# Mutating a nanobody against a DUF1885 family protein

The target is a DUF1885 family protein from Bacillales Family X. Incertae Sedis.

Target sequence: MPKSAFVRWTPKGDETVDLATLKAALEAYREKLAKTGEQLGWDYAHYAFPYRIEEKEKDGLPYLELVGHDPVMYRRLLMTAQTVDGIGVVQITLPDDATQGDSNKANELARYLARHYQAELLLFNGRVQYFTVGKK

Starting nanobody, numbered sequentially rather than by an antibody scheme: QVQLVESGGGLVQAGGSLRLSCAASGFTGRPFNTYWYRQAPGKEREWVAAIDLFVDSKEYADSVKGRFTISRDNAKNTVYLQMNSLKPEDTAVYYCYVEAARRYWGQGTQVTVSA

The predicted pose of the binder on its target:
């Protein structure tokens, strides 16, 4: 069974929930890691964000595929963003070929996005974390 | 308002087939993943099958592998469960389930398999 985590929040009145805003949030995270993680032992991409972000579509459904730079360590993650019943939802999916590295990074990204959106996070293991208060 | 409606249940003899449908309405987008669960009298609800929205990944419980097939018609926003080679042990109420903005459950459809 594919495993998914869900970042869920009530969007503000003019907030846009789509792949473009999700991609921007991920790129901001990459840049933030780059600025704080000045350590230079490795290829910078492996420390900051070990994926390239590809925009894809399946049967009319747009999604992001995060494709690992080193497929032995990081193969891929899948993400969607949409509004359902007035609730913003980002779904993060570990496909069947995901590595342990993908799983670890997916949890890291799920928490970042939940903090970014001040959201409820349903984790891959079914536990719930709340980032809905103004603690940043 | 989001609703999930199952249909296609009924009474069938062992070895027979049924096709269940789960029609989703009230979504402004499409459901992400759809799951089938079942619950036999006096037992806990158990997972049966899942279909992933965007990678065509399909998974099955060991007890139904090779007999059940999950599929999706995106144009109709409907998920199907084709149940073949049915056994009395498959007798249960079958529920569709969507995890999205919240947990959405259908009301269930009864499947009864007689010996």
């Amino acid at each position: 069974m594919p495993k998914s985590a869900f970042v869920r929040w009530t969007p503000k009145g003019d907030e846009t929930v789509d792949l473009a805003t999700l991609k921007a949030a991920l790129e901001a995270y990459r840049e933030k890691l780059a600025k704080t993680g000045e350590q230079l032992g490795w290829d910078y991409a492996h420390y900051a964000f070990p994926y390239r972000i590809e925009e894809k579509e399946k049967d009319g459904l747009p999604y992001l595929e995060l494709v690992g730079h080193d497929p032995v360590m990081y193969r891929r993650l899948l993400m969607t963003a949409q509004t359902v019943d007035g609730i913003g939802v980002v779904q993060i999916t570990l496909p069947d070929d995901a590595t342990q590295g993908d799983s670890n990074k997916a949890n890291e990204l799920a928490r970042y996005l939940a903090r970014h959106y001040q959201a409820e996070l349903l984790l891959f293991n079914g536990r719930v974390q709340y980032f809905t208060v103004g603690k940043k | 308002q989001v609703q999930l409606v199952e249909s296609g249940g009924g009474l069938v003899q062992a070895g027979g087939s049924l096709r269940l449908s789960c029609a989703a309405s009230g979504f402004t987008g499409r459901p992400f993943n759809t799951y089938w669960y079942r619950q036999a009298p006096g037992k806990e609800r158990e997972w049966v099958a899942a279909i992933d929205l965007f990678v065509d990944s399909k998974e099955y419980a060991d007890s139904v592998k090779g007999r059940f097939t999950i599929s999706r018609d995106n144009a109709k926003n409907t998920v199907y469960l084709q149940m073949n080679s049915l056994k009395p042990e498959d007798t249960a109420v079958y529920y569709c389930y969507v995890e999205a903005a919240r947990r959405y459950w259908g009301q269930g459809t009864q499947v009864t398999v007689s010996a």

All structures and binding outcomes here are predictions, with no experimental measurement behind them.

## 1. E99Q

Should the binder carry E99Q, its predicted affinity falls. In the starting design, E99 of CDR3 lies against target F6 and L122 and forms a salt bridge with target R8. Glutamine keeps nearly the same shape but drops the charge, and the mutant cannot be placed reliably on the target. That points to the ion pair as an anchor. The starting design remains the current lead.

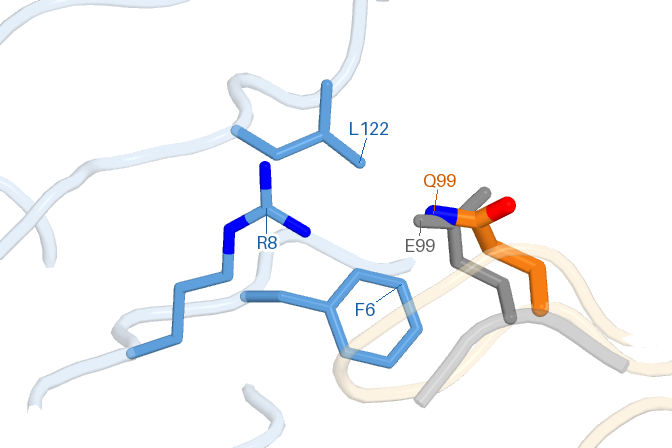
E99Q beside target F6, R8 and L122, with the old side chain gray, the new one orange and target residues blue. Dashes in these pictures mark polar contacts in a single prediction; the text goes by what most predictions agree on, which may be fewer bonds.

## 2. A50I and Y104N

Grafting A50I and Y104N onto the current lead loosens its modelled grip. A50 in CDR2 touches target M1, while Y104 in CDR3 hydrogen-bonds to target D85. The mutant has no dependable bound arrangement. Isoleucine may crowd the target's N-terminus, or asparagine may be too short to reach D85, but the pair cannot be separated. Neither is kept.

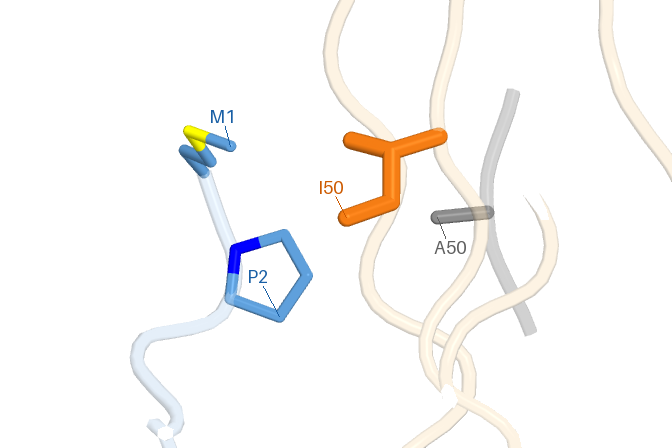
A50I beside target M1 and P2.

## 3. F54L

The F54L mutant, modelled with the target, appears to be a stronger binder. F54 in CDR2 rests on target Y63, L78, T80 and T93. Leucine retains Y63 and L78, and its backbone now hydrogen-bonds to target K58. Elsewhere, binder V2 gains a backbone hydrogen bond to target D85. I infer that a smaller hydrophobe lets the loop sit better against these strands. This becomes the current lead.

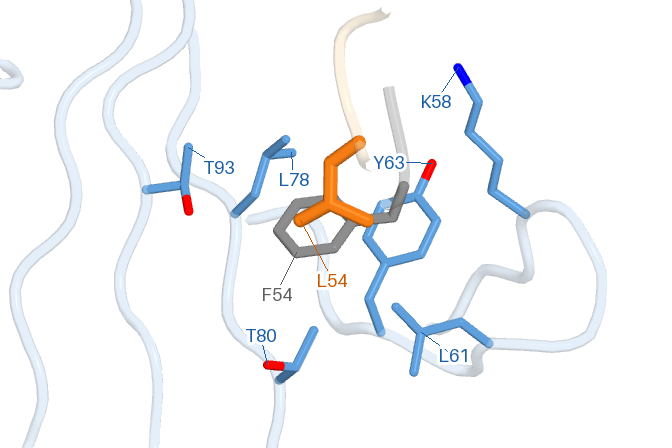
F54L among target K58, L61, Y63, L78, T80 and T93.

## 4. S57L

Following S57L, the complex shows impaired binding in the prediction. S57 in CDR2 touches target P2 and hydrogen-bonds to target D96, both loop residues. Leucine cannot make that side-chain bond and would bring a bulky nonpolar group near a carboxylate, which may be why no convincing complex emerges. Serine stays.

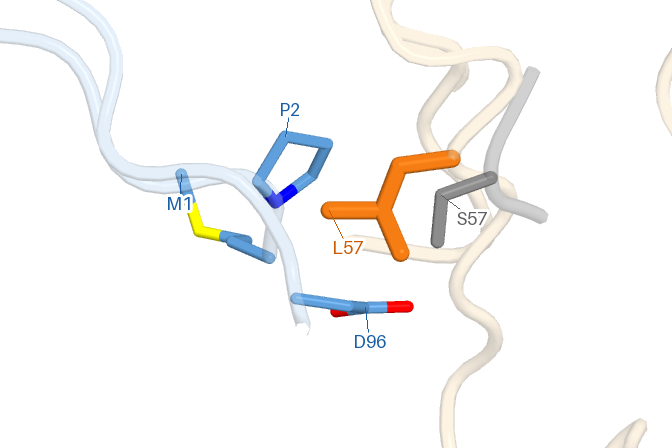
S57L near target M1, P2 and D96.

## 5. A100D

With A100D, the complex is predicted to form far less readily. A100 in CDR3 hydrogen-bonds to target R8 through its backbone, and the aspartate mutant finds no well-defined position on the target. Since aspartate could in principle make the same backbone bond, the trouble probably lies in accommodating a larger, charged side chain. An arginine partner does not guarantee that an acid will fit. Alanine is retained.

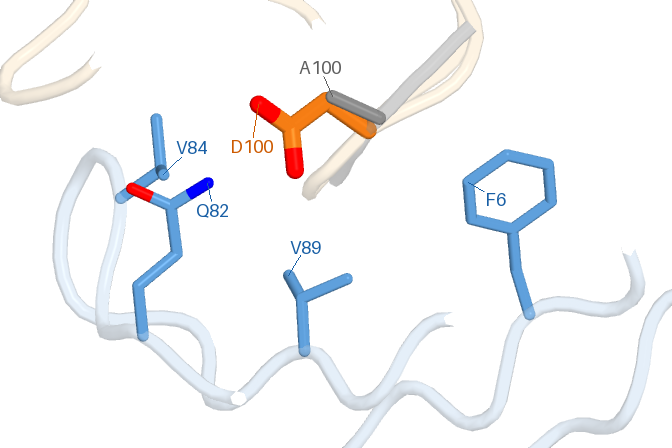
A100D with target F6, Q82, V84 and V89.

## 6. F27Y and Y35S

Should the binder carry F27Y and Y35S, both in CDR1, its computed affinity rises. Tyrosine at 27 lies against target V84 just as phenylalanine does. Y35 touches target M1, whereas serine makes no persistent contact with the target. The contacts do not explain the gain or say which mutation supplies it, though the ring at 35 is evidently dispensable here. Both mutations enter the current lead.

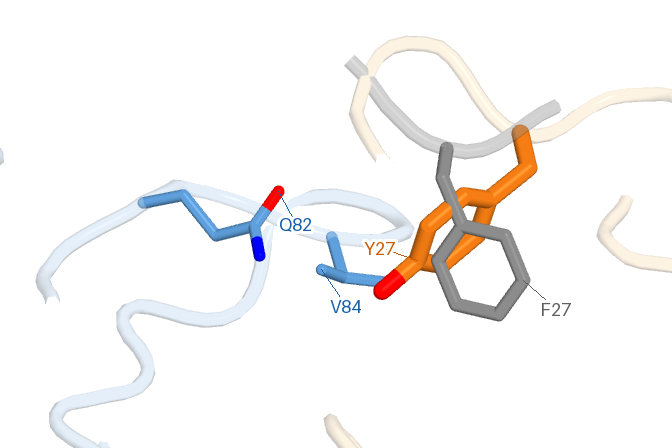
F27Y beside target Q82 and V84.

## 7. D52N

Adding D52N to the current lead leaves its predicted grip about the same. D52 in CDR2 sits against target P2, while asparagine only grazes P2, S4 and T93. The aspartate has no salt bridge to the target to lose, which may be why its neutral counterpart serves about as well. The mutation is not kept.

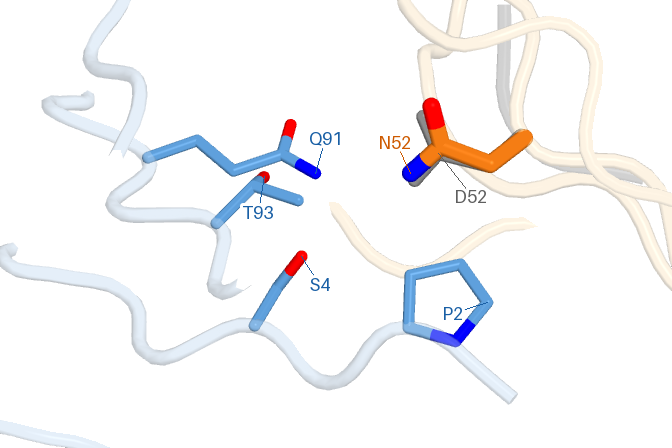
D52N near target P2, S4, Q91 and T93.

## 8. R30S and D52N

The mutant combining R30S and D52N seems no different as a binder in the model. R30 in CDR1 hydrogen-bonds to the backbone of target D59, whereas serine merely brushes target L61 and Q82. N52 keeps the contact with target P2.

The rest of CDR1 rearranges: binder P31 meets target T80, and binder F32 trades target L61 and T80 for F6 and V84. These new contacts may offset the lost bond. The current lead is unchanged.

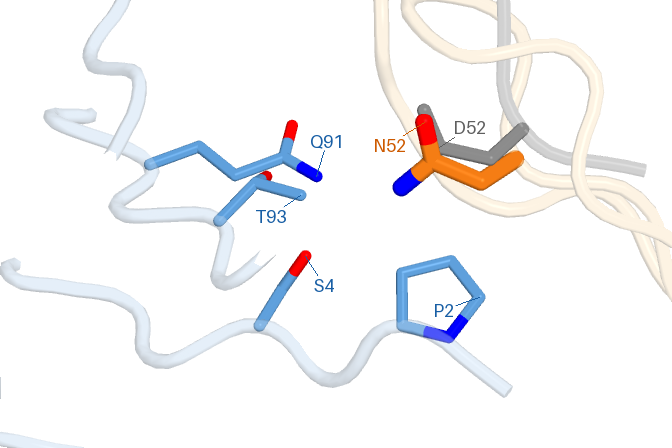
D52N, from the double mutant, with target P2, S4, Q91 and T93.

## 9. L53I

Following L53I, modelled binding is essentially unchanged. L53 in CDR2 makes only glancing contact with target K58, while isoleucine settles against target L61. Meanwhile, binder E59 comes close to the like-charged target D96. A small hydrophobic gain and some repulsion may cancel, or both may matter little. Leucine stays.

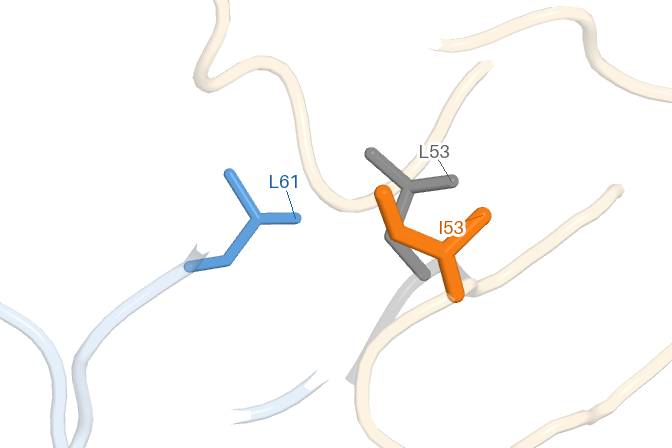
L53I beside target L61.

## 10. V55I

With V55I, the complex is expected to form about as readily. V55 in CDR2 touches target P2 and L78, and the larger isoleucine meets target P95 instead. Binder E59 gains a salt bridge with target K3 but leaves M1, and binder S57 loses target P2. This looks like an even exchange of contacts around the target's N-terminus, and valine is retained.

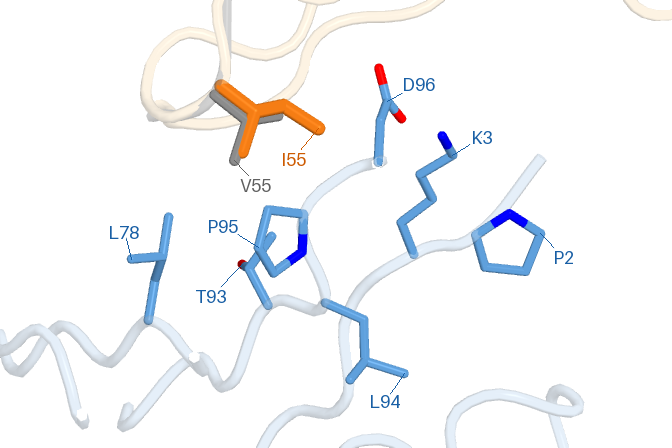
V55I among target P2, K3, L78, T93, L94, P95 and D96.

## 11. A50W and A101W

Should the binder carry A50W and A101W, its predicted affinity falls sharply. A50 in CDR2 just reaches target M1, and A101 in CDR3 nestles against target V84 and I87. With tryptophan at both sites, the model gives no trustworthy complex. Crowding is the likely cause, since each methyl becomes a large double ring, but either site could be responsible. Both alanines stay.

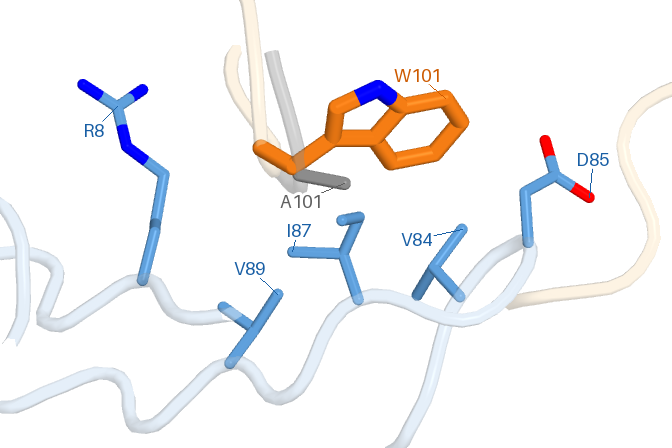
A101W with target R8, V84, D85, I87 and V89.

## 12. F32L

Introducing F32L into the current lead improves its modelled grip. F32 in CDR1 lies across target L61, T80, Q82 and Q91, all on strands. Leucine gives up Q82 and keeps the rest, and an unfavorable approach between binder R72 and target K58 disappears. As at position 54, a smaller aliphatic side chain may seat better than the ring, and relief of that repulsion could also help. This is now the current lead.

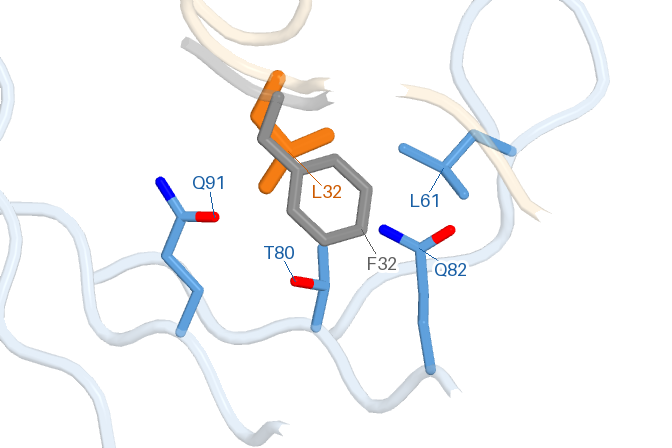
F32L against target L61, T80, Q82 and Q91.

## 13. R30Q

The R30Q mutant appears, by computation, to be a weaker binder. In the current lead, R30 of CDR1 hydrogen-bonds to the backbone of target D59 and uses its own backbone to bond to target Q82. Glutamine preserves both, so the contacts do not explain the loss. Positive charge near D59 might help, but the earlier R30S double mutant, which still has F32, does without it at no evident cost. Arginine stays.

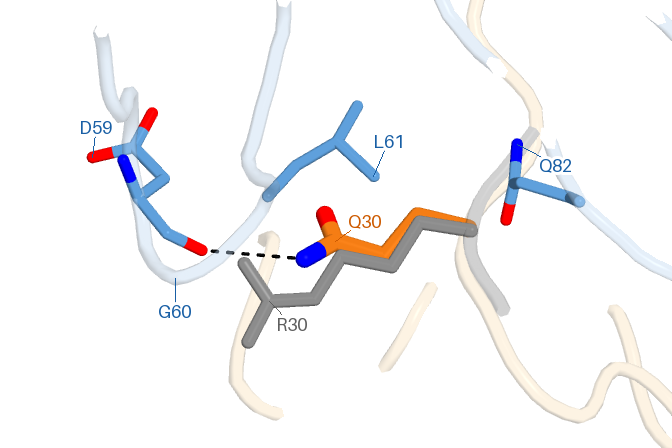
R30Q near target D59, G60, L61 and Q82.

## 14. E99H and A101F

Following E99H and A101F, both in CDR3, predicted binding is severely impaired. Histidine keeps the contact with target L122 but loses F6 and the salt bridge to R8. Phenylalanine leans on target R8, abandoning the V84 and I87 patch that alanine occupies. In CDR2, D52 and V55 also lose target P2 and P95, respectively. The missing charge and the added bulk are both plausible causes, and neither mutation is kept.

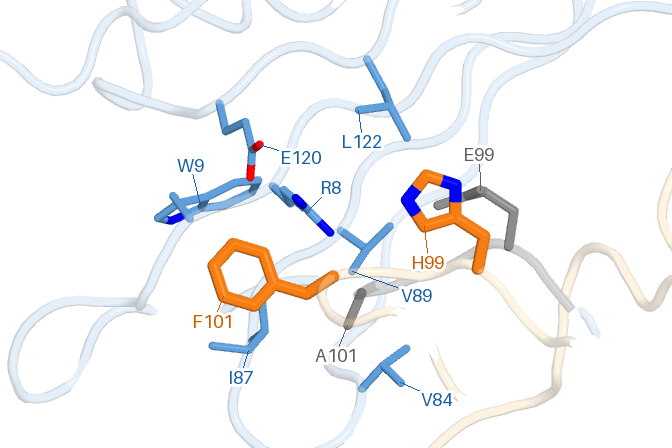
A101F and E99H with target R8, W9, V84, I87, V89, E120 and L122.

## 15. R30Y

With R30Y, the complex is computed to form less readily. Tyrosine retains the backbone bond to target Q82 and lays its ring against target L61, but loses arginine's bond to the backbone of target D59. That bond cannot be the whole explanation, because glutamine keeps it and also fares worse, while the serine double mutant loses it and holds level. The current lead keeps R30.

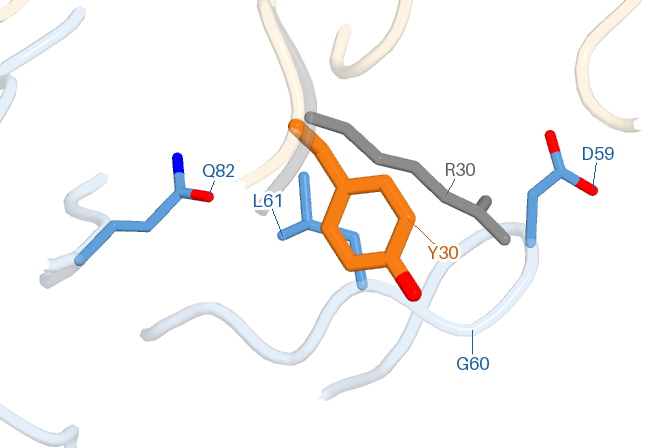
R30Y near target D59, G60, L61 and Q82.

## 16. D56W

Should the binder carry D56W, its expected affinity drops. D56 in CDR2 forms a salt bridge with target K58, which tryptophan replaces with nonpolar contact to K58 and Y63.

CDR1 shifts as well. Binder Y27 gains a hydrogen bond to target Q82, and R30 moves from the backbone of target D59 to that of P62, also touching T80. Binder T28 loses its bond to the backbone of target T83, and L32 leaves target L61. The new contacts apparently do not repay the lost ion pair and the disturbed loop. Aspartate stays.

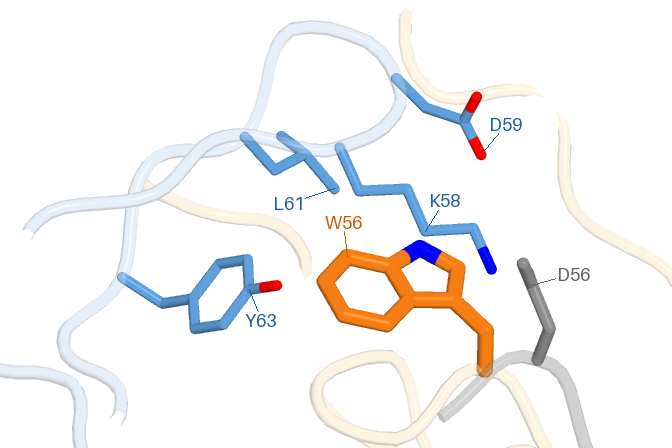
D56W with target K58, D59, L61 and Y63.

## 17. E99L

Putting E99L into the current lead weakens its predicted hold. Leucine preserves this CDR3 position's contacts with target F6 and L122, and binder A101 even gains a backbone hydrogen bond to target R8. The salt bridge is gone, however. Glutamine, histidine and leucine all lack the negative charge, so its loss is the simplest common explanation. E99 is retained.

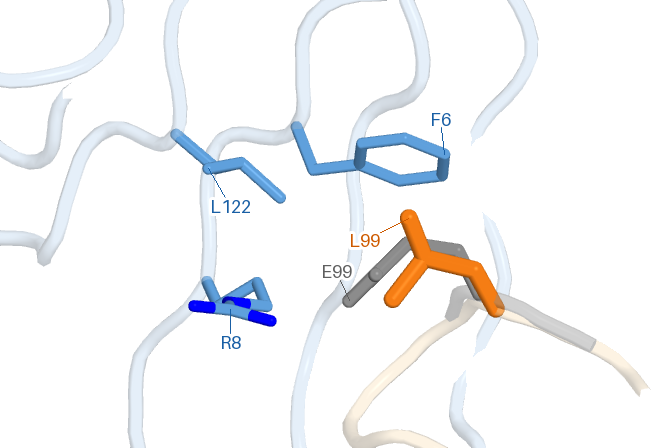
E99L beside target F6, R8 and L122.

## What this target wants from a binder

The best design is mutant 12, which carries F27Y, F32L, Y35S and F54L. It is predicted to bind far better than the starting nanobody, although its modelled interface is only moderately certain.

Final sequence: QVQLVESGGGLVQAGGSLRLSCAASGYTGRPLNTSWYRQAPGKEREWVAAIDLLVDSKEYADSVKGRFTISRDNAKNTVYLQMNSLKPEDTAVYYCYVEAARRYWGQGTQVTVSA

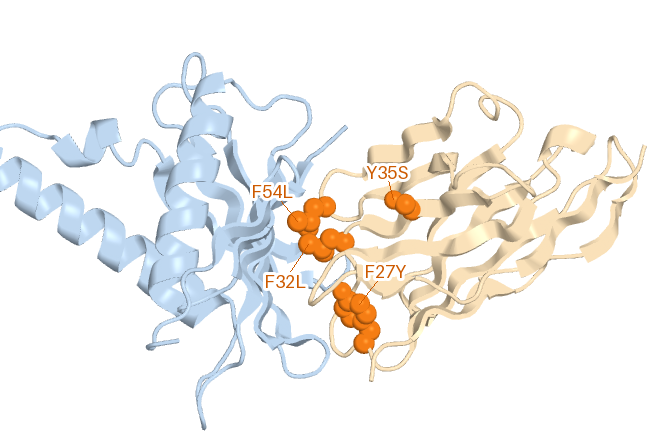
The whole final complex, with the target pale blue, the binder pale orange and side chains that differ from the start as orange spheres.

The predictions favor acids facing the target's basic strand residues: binder E99 against target R8, which has the clearest support, and binder D56 against target K58. On the hydrophobic strand surface they favor leucine over phenylalanine, at binder 32 against target L61, T80 and Q91, and at binder 54 against target Y63 and L78.

In CDR3, small side chains look safest at 100, whose backbone bonds to target R8, and at 101, beside target V84 and I87, although 101 is only tested in pairs. Binder 57 prefers its small polar serine to leucine, and arginine at 30 does better than glutamine or tyrosine. Y27 and S35 are favored as a pair, while positions 52, 53 and 55 tolerate conservative swaps without gain.

Binder V2 and Y104 also hold target D85, and framework residues R72 and N74 engage target D59, though none is tested alone. The models argue against removing the salt bridges, putting an acid at 100, or adding large rings in place of small interface residues.